# Editing a minibinder against a Poaceae HMA domain-containing protein

The target is an HMA domain-containing protein from Poaceae.

Target sequence: MDYRQFYCMTLRMSIDCNGCYQKIRRALLQMQELESHLIDRKHGRVSVWGAFSPQDVAIKIRKRTNRRVEILELREAAGPGGGDEQGAGGGQMPPN

Starting binder: MSEEEYIRRVAEFFARKMGSEYAEVFERALKSPRLMRSYRDFLEMFREVYPDIWREFEEEMAAQ

Backbone model:
Amino acid sequence: MDYRQFYCMTLRMSIDCNGCYQKIRRALLQMQELESHLIDRKHGRVSVWGAFSPQDVAIKIRKRTNRRVEILELREAAGPGGGDEQGAGGGQMPPN
Amino acid sequence: MSEEEYIRRVAEFFARKMGSEYAEVFERALKSPRLMRSYRDFLEMFREVYPDIWREFEEEMAAQ
Repeated sequence: MDYRQFYCMTLRMSIDCNGCYQKIRRALLQMQELESHLIDRKHGRVSVWGAFSPQDVAIKIRKRTNRRVEILELREAAGPGGGDEQGAGGGQMPPN
Repeated sequence: MSEEEYIRRVAEFFARKMGSEYAEVFERALKSPRLMRSYRDFLEMFREVYPDIWREFEEEMAAQ
């Protein structure tokens, strides 16, 4: 089981065609650290959810898709043992 | 309402407004204990990324 910090991250990426979509989809499905993903072609965004290193995932996606990647939003999420003992959840933080 | 039912309503709404692939991400959350613990953080990120859609969801939930 992966014990790294849990994150939610949204990337800006160009997704102009079905071939681009499928390349991005294949890259995400090969990444075991991603628990879930969402490819939003309409707005050119890719959201990922899981226990990962944000920069490492962004780099992997760029390398595997040969497309520019920009991190739009990054949020720490509640993970194993991190914030549960307080009842408020460890990922609850004020907006930056 | 249970957290599982809340997430189903989120999935149903986002599928209607943005497409069926949005339901898949929330349905995966229902199947993952790790994601269920963090679903509030995931939703908070979506509020920042999709504020107009999220506001519509909250209005619809209040009307029910």

All structures here are computed rather than measured, and each change in binding reflects how a structure prediction model rates that variant's interface.

## Along the target's Glu35–Asp40 strand

The first variant carries Glu21Ile, in binder helix 2, where the glutamate only grazes target Leu38 and Ile39. The edit is predicted to diminish binding, and the complex has no reliable pose. Such faint contacts do little to explain the loss.

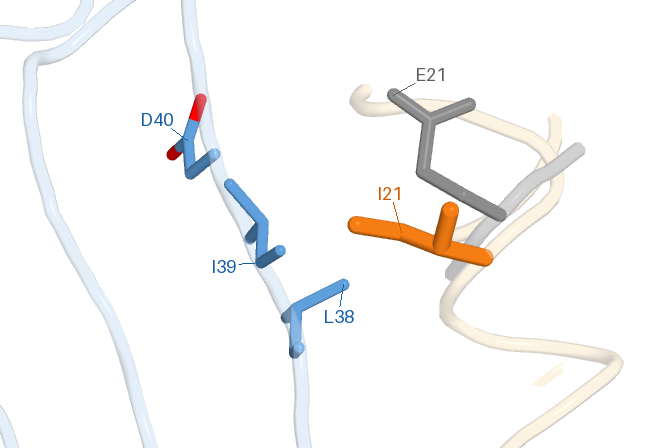
Glu21Ile, with the variant laid onto the earlier pose near target Leu38, Ile39 and Asp40, showing the old side chain in gray, the new in orange and target residues in blue. Only one of the repeated predictions is pictured each time, with dashes for its possible hydrogen bonds; the text counts only contacts that most of the models share.

Further along helix 2, Arg28Ala shortens a side chain that rests against target Ser36. The calculation disfavors it and cannot place the binder with confidence. Alanine probably lacks the reach to cover this part of the strand.

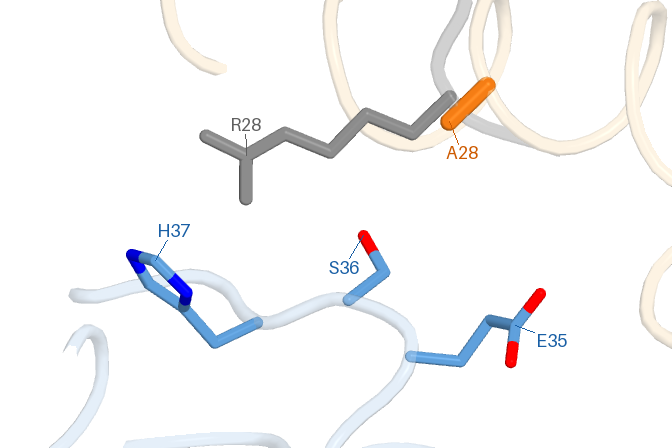
Arg28Ala beside target Glu35, Ser36 and His37.

Leu35Lys, in binder helix 3, replaces a leucine nestled against target Phe6, Glu35 and Trp49. Predicted binding falls, and the docking becomes uncertain. Even with a glutamate nearby, a charged amine likely suits the aromatic rings less well than leucine does.

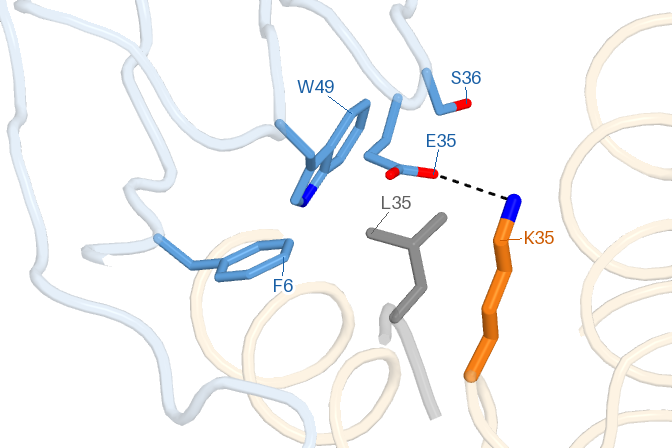
Leu35Lys with target Phe6, Glu35 and Trp49.

In the loop after helix 3, binder Tyr50 hydrogen-bonds to target Asp40 and leans on target His43. Tyr50Arg is strongly disfavored, leaving no dependable pose. Arginine could in principle pair with the aspartate, so the tyrosine's ring shape may matter as well as its polar tip.

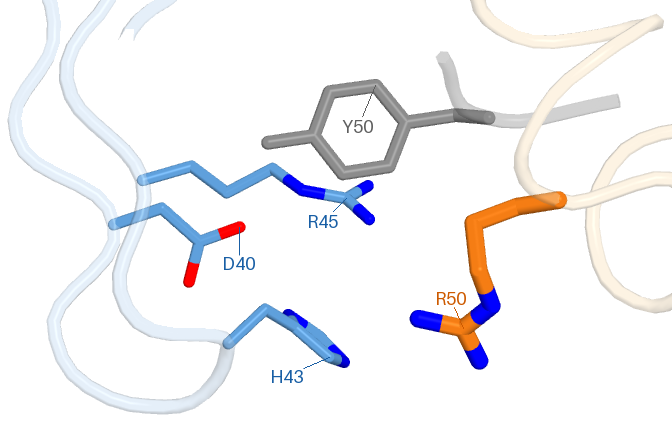
Tyr50Arg near target Asp40, His43 and Arg45.

## Across the target's sheet

Met45Arg changes a helix 3 residue lying on target Cys8, Met9 and Glu73. Predicted binding is essentially unchanged, so the starting design remains the running best. In a shifted pose, the arginine packs against target Trp49 and forms a salt bridge with Glu73, but also approaches the target's positive Arg75. Binder Tyr22 and Val25 lose touch with target Leu38, and the gains and losses seem to cancel.

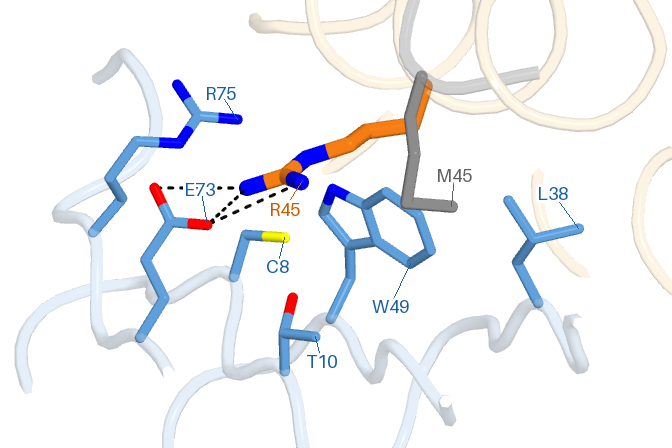
Met45Arg, with the old binder laid onto the new pose, near target Cys8, Trp49, Glu73 and Arg75.

One turn earlier, binder Asp41 touches target Ala77 and hydrogen-bonds to the backbone of Ala78. The calculation disfavors Asp41Val and finds no convincing pose. Valine's side chain cannot make that bond, and its branching is a poor fit for a helix.

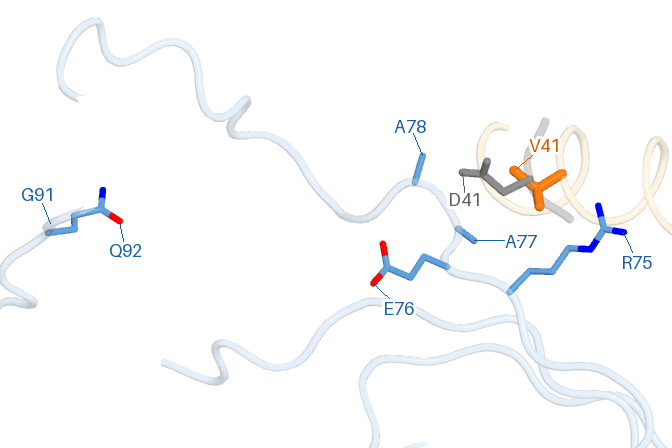
Asp41Val beside target Arg75, Ala77 and Ala78.

Asp41Asn tests the same contacts with a neutral residue of similar shape. It too is predicted to diminish binding, and the asparagine merely brushes target Ala77 and Ala78. Together, the two variants suggest that the carboxylate itself matters, perhaps as the stronger acceptor for a backbone NH.

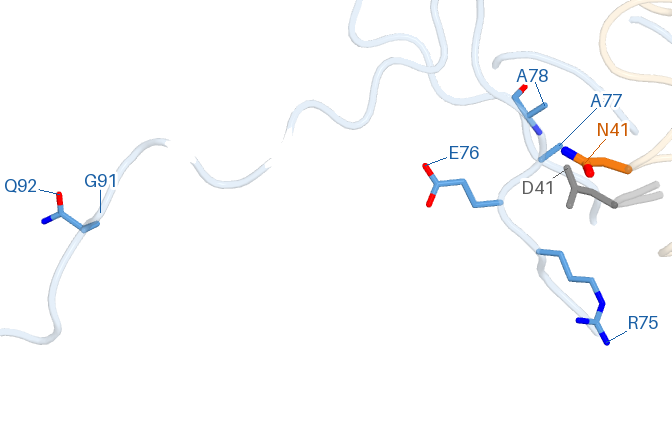
Asp41Asn beside target Arg75, Ala77 and Ala78.

Ala29Tyr enlarges a helix 2 residue that has no consistent contact with the target. This variant is disfavored, with no trustworthy placement. The ring may crowd its neighbors, though the contacts offer no explanation.

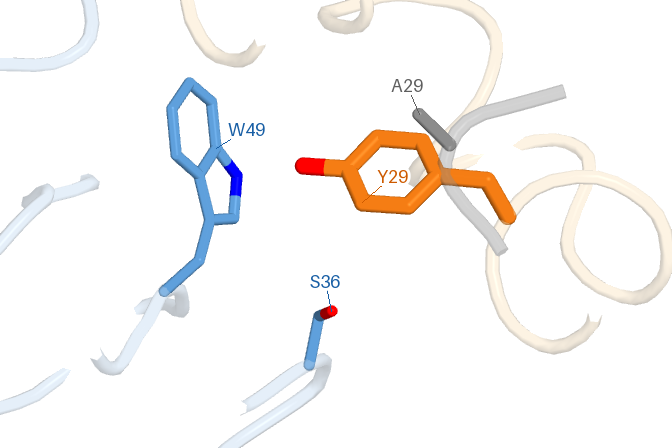
Ala29Tyr near target Ser36 and Trp49.

Met45Gln returns to the methionine over target Cys8, Met9 and Glu73. The edit is predicted to boost binding and is carried into the running best. The pose shifts, and the glutamine hydrogen-bonds to target Trp49 while packing against it and Arg75. Binder Tyr6 and Arg40 also reach Met93 in the target's tail. A neutral amide plausibly suits this partly polar patch, adding a bond without the repulsion that arginine meets.

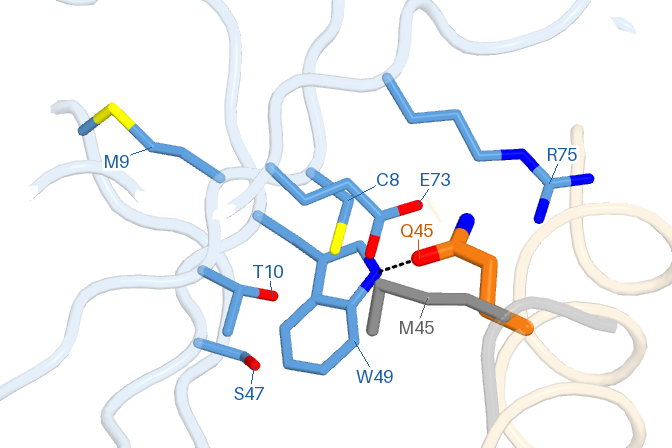
Met45Gln among target Cys8, Thr10, Trp49, Glu73 and Arg75.

## The flanks of the interface

Leu30Tyr alters a helix 2 residue with no lasting target contact. Predicted binding drops sharply, and no pose is well defined. Interface contacts cannot account for this, but the binder's own packing may be disturbed.

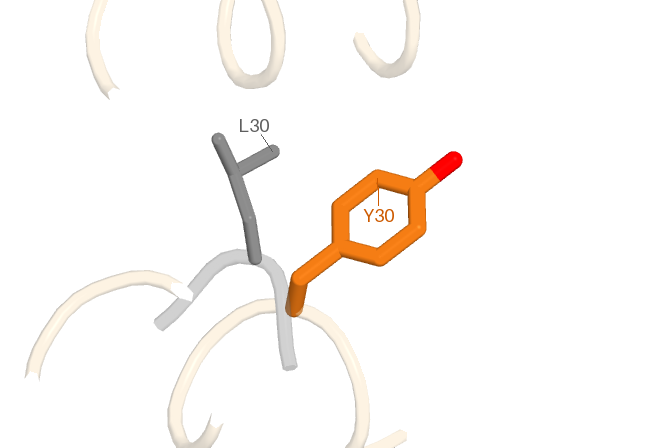
Leu30Tyr, with no target residue close enough to be drawn.

Arg34Glu reverses the charge of an early helix 3 residue that lies against target Phe6. The calculation strongly disfavors it and leaves the binder's position unresolved. Arginine can interact well with an aromatic face, whereas glutamate is shorter and might be repelled by target Glu35.

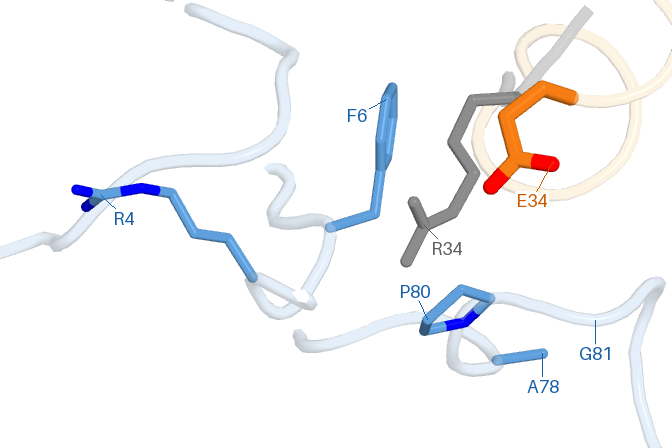
Arg34Glu near target Arg4, Phe6 and Ala78.

The next variant combines Tyr39Trp and Tyr50His. In the running best, binder Tyr39 rests on target Met93, while Tyr50 packs against target Leu38 and bonds to Asp40. The pair is predicted to diminish binding greatly. The pose moves, the tryptophan hardly reaches Met93, and the histidine has no steady target partner. Both sites lose contact, so neither edit can be blamed alone.

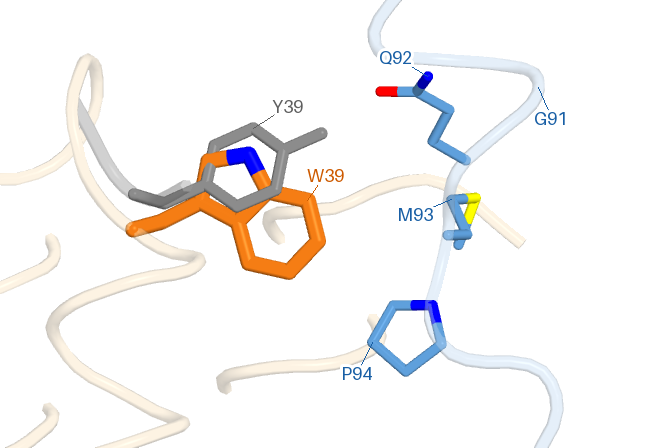
Tyr39Trp near target Gln92, Met93 and Pro94.

## Helices 2 and 3 around target Leu38 and Trp49

Leu35Tyr puts a ring where the binder's leucine meets target Phe6 and Trp49. It is disfavored by the calculation. In the altered pose, the tyrosine touches target Phe6 and Glu35 but not Trp49. Taken with the lysine variant, this suggests a site fitted to a compact, nonpolar side chain.

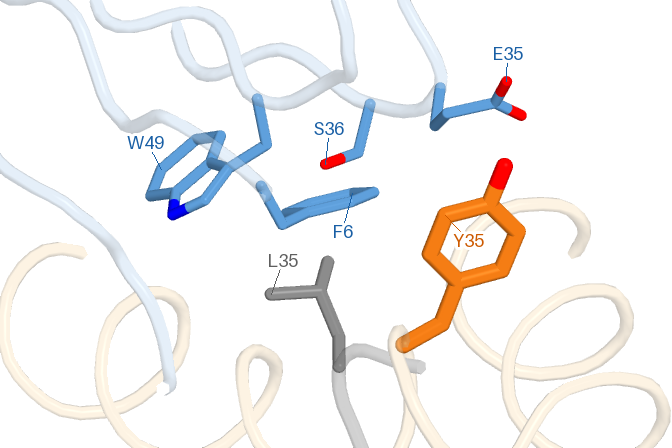
Leu35Tyr with target Phe6, Glu35 and Trp49.

Tyr22Phe removes the hydroxyl from a helix 2 residue that packs against target Leu38 and hydrogen-bonds to Asp40. The edit is predicted to boost binding greatly, and this variant becomes the running best. The phenylalanine lies against both target residues. As the pose shifts, binder Glu24 loses its salt bridge to target Arg25, while binder Asp41 and Glu44 gain contact with target Arg75. The hydroxyl may have held the binder in a poorer orientation, and target Asp40 still has binder Tyr50 as a partner. A hydrogen bond is not always worth its geometric constraints.

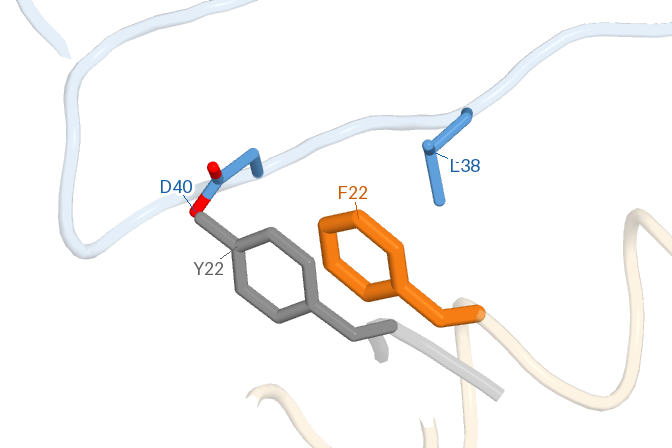
Tyr22Phe against target Leu38 and Asp40.

Phe42Gln replaces a helix 3 ring that sits against target Trp49. Here the calculation predicts a large loss of binding. Glutamine still touches the tryptophan, but binder Leu35 no longer does, and binder Ser32 loses its bond to target Glu35. The phenylalanine probably organizes a hydrophobic cluster that an amide cannot support.

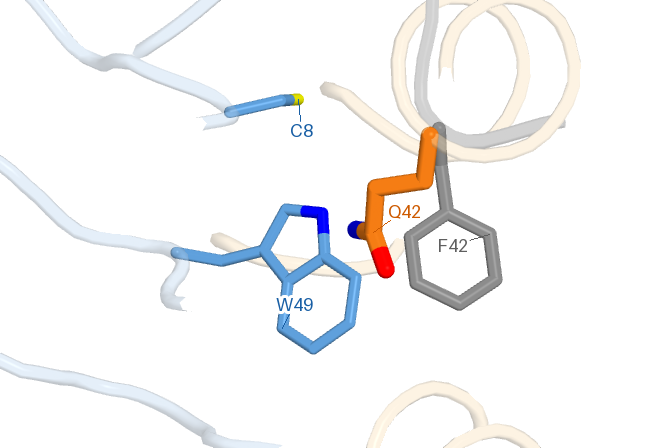
Phe42Gln beside target Cys8 and Trp49.

## Helix 3 and the target's C-terminal region

Binder Arg40 lies against Glu85 in the target's tail and hydrogen-bonds to its backbone. Arg40Leu is heavily disfavored, and no credible pose emerges. Leucine loses both the charge and the side-chain bond, although this glycine-rich tail is probably mobile, which makes the explanation tentative.

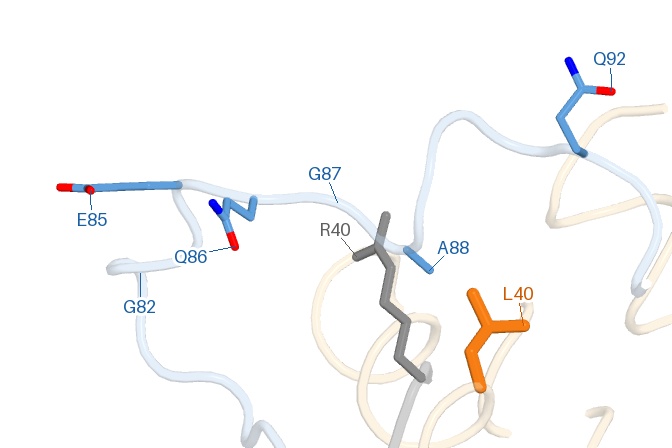
Arg40Leu near target Glu85, Gln86 and Gly87.

Ser38Asn and Glu48Arg come together in helix 3. The serine only skims target Ala77, Ala78 and Gly79, while the glutamate presses against the like-charged target Glu73. The calculation favors the pair, and both edits join the running best. Asn38 packs against target Phe6 and Ala77, and Arg48 forms a salt bridge with target Glu73, though it sits close to Arg75. Fuller packing and better charge matching are both plausible causes, and this variant cannot separate them.

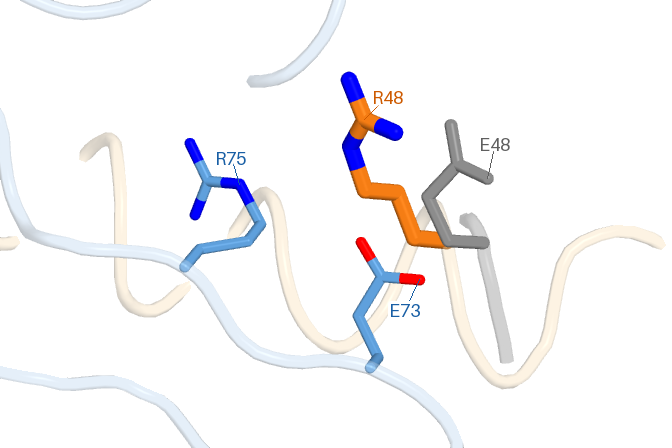
Glu48Arg beside target Glu73 and Arg75.

Tyr39Arg changes a binder residue that now makes only glancing contact with target Pro94. It is predicted to diminish binding markedly. The arginine finds no stable target partner, the pose shifts, and binder Tyr50 slips off target Arg45. The original contact seems too slight to explain this, so the tyrosine may help shape the binder itself.

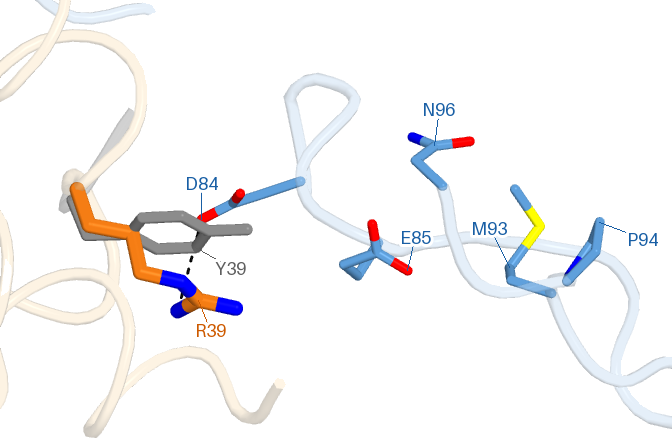
Tyr39Arg near target Glu85, Met93 and Pro94.

## What the target wants from a binder

The best design overall carries Tyr22Phe, Ser38Asn, Met45Gln and Glu48Arg. The calculation favors it strongly over the start and models its interface with confidence.

Final binder: MSEEEYIRRVAEFFARKMGSEFAEVFERALKSPRLMRNYRDFLEQFRRVYPDIWREFEEEMAAQ

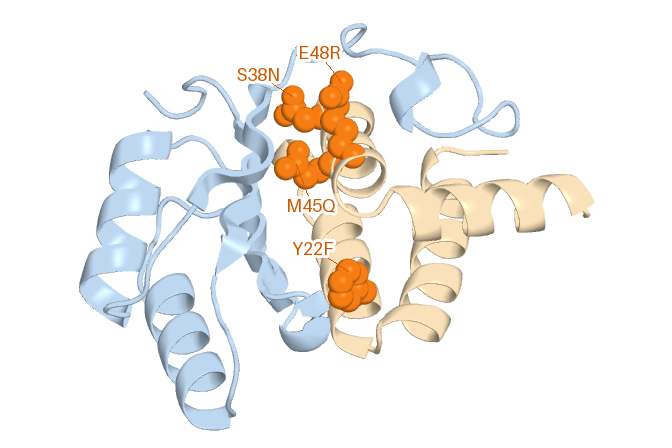
The whole final complex, with the target pale blue, the binder pale orange and side chains that differ from the start shown as orange spheres.

The predictions favor a nonpolar center over target Phe6, Leu38 and Trp49. On the binder, that means phenylalanine rather than tyrosine at 22, a compact leucine at 35 and an aromatic ring at 42. Val25 and Phe46 complete this surface, though neither is varied.

Around that center, they favor specific polar partners. Binder Arg28 reaches target Ser36, Arg34 covers target Phe6, and Tyr50 bonds to target Asp40. Binder Asp41 supplies a carboxylate to target Arg75 and the Ala78 backbone. Position 45 does best with a neutral amide, which in the final model packs against target Trp49 and bonds to Thr10. Binder Asn38, against target Phe6 and Ala77, and Arg48, opposite target Glu73, are supported only as a pair.

The calculation argues against charged or polar replacements in the nonpolar center, reversing the charge at 34, and removing it at 40 or 41. It also favors keeping binder Glu21, Ala29, Leu30 and Tyr39, a reminder that a residue with little target contact is not necessarily free to change.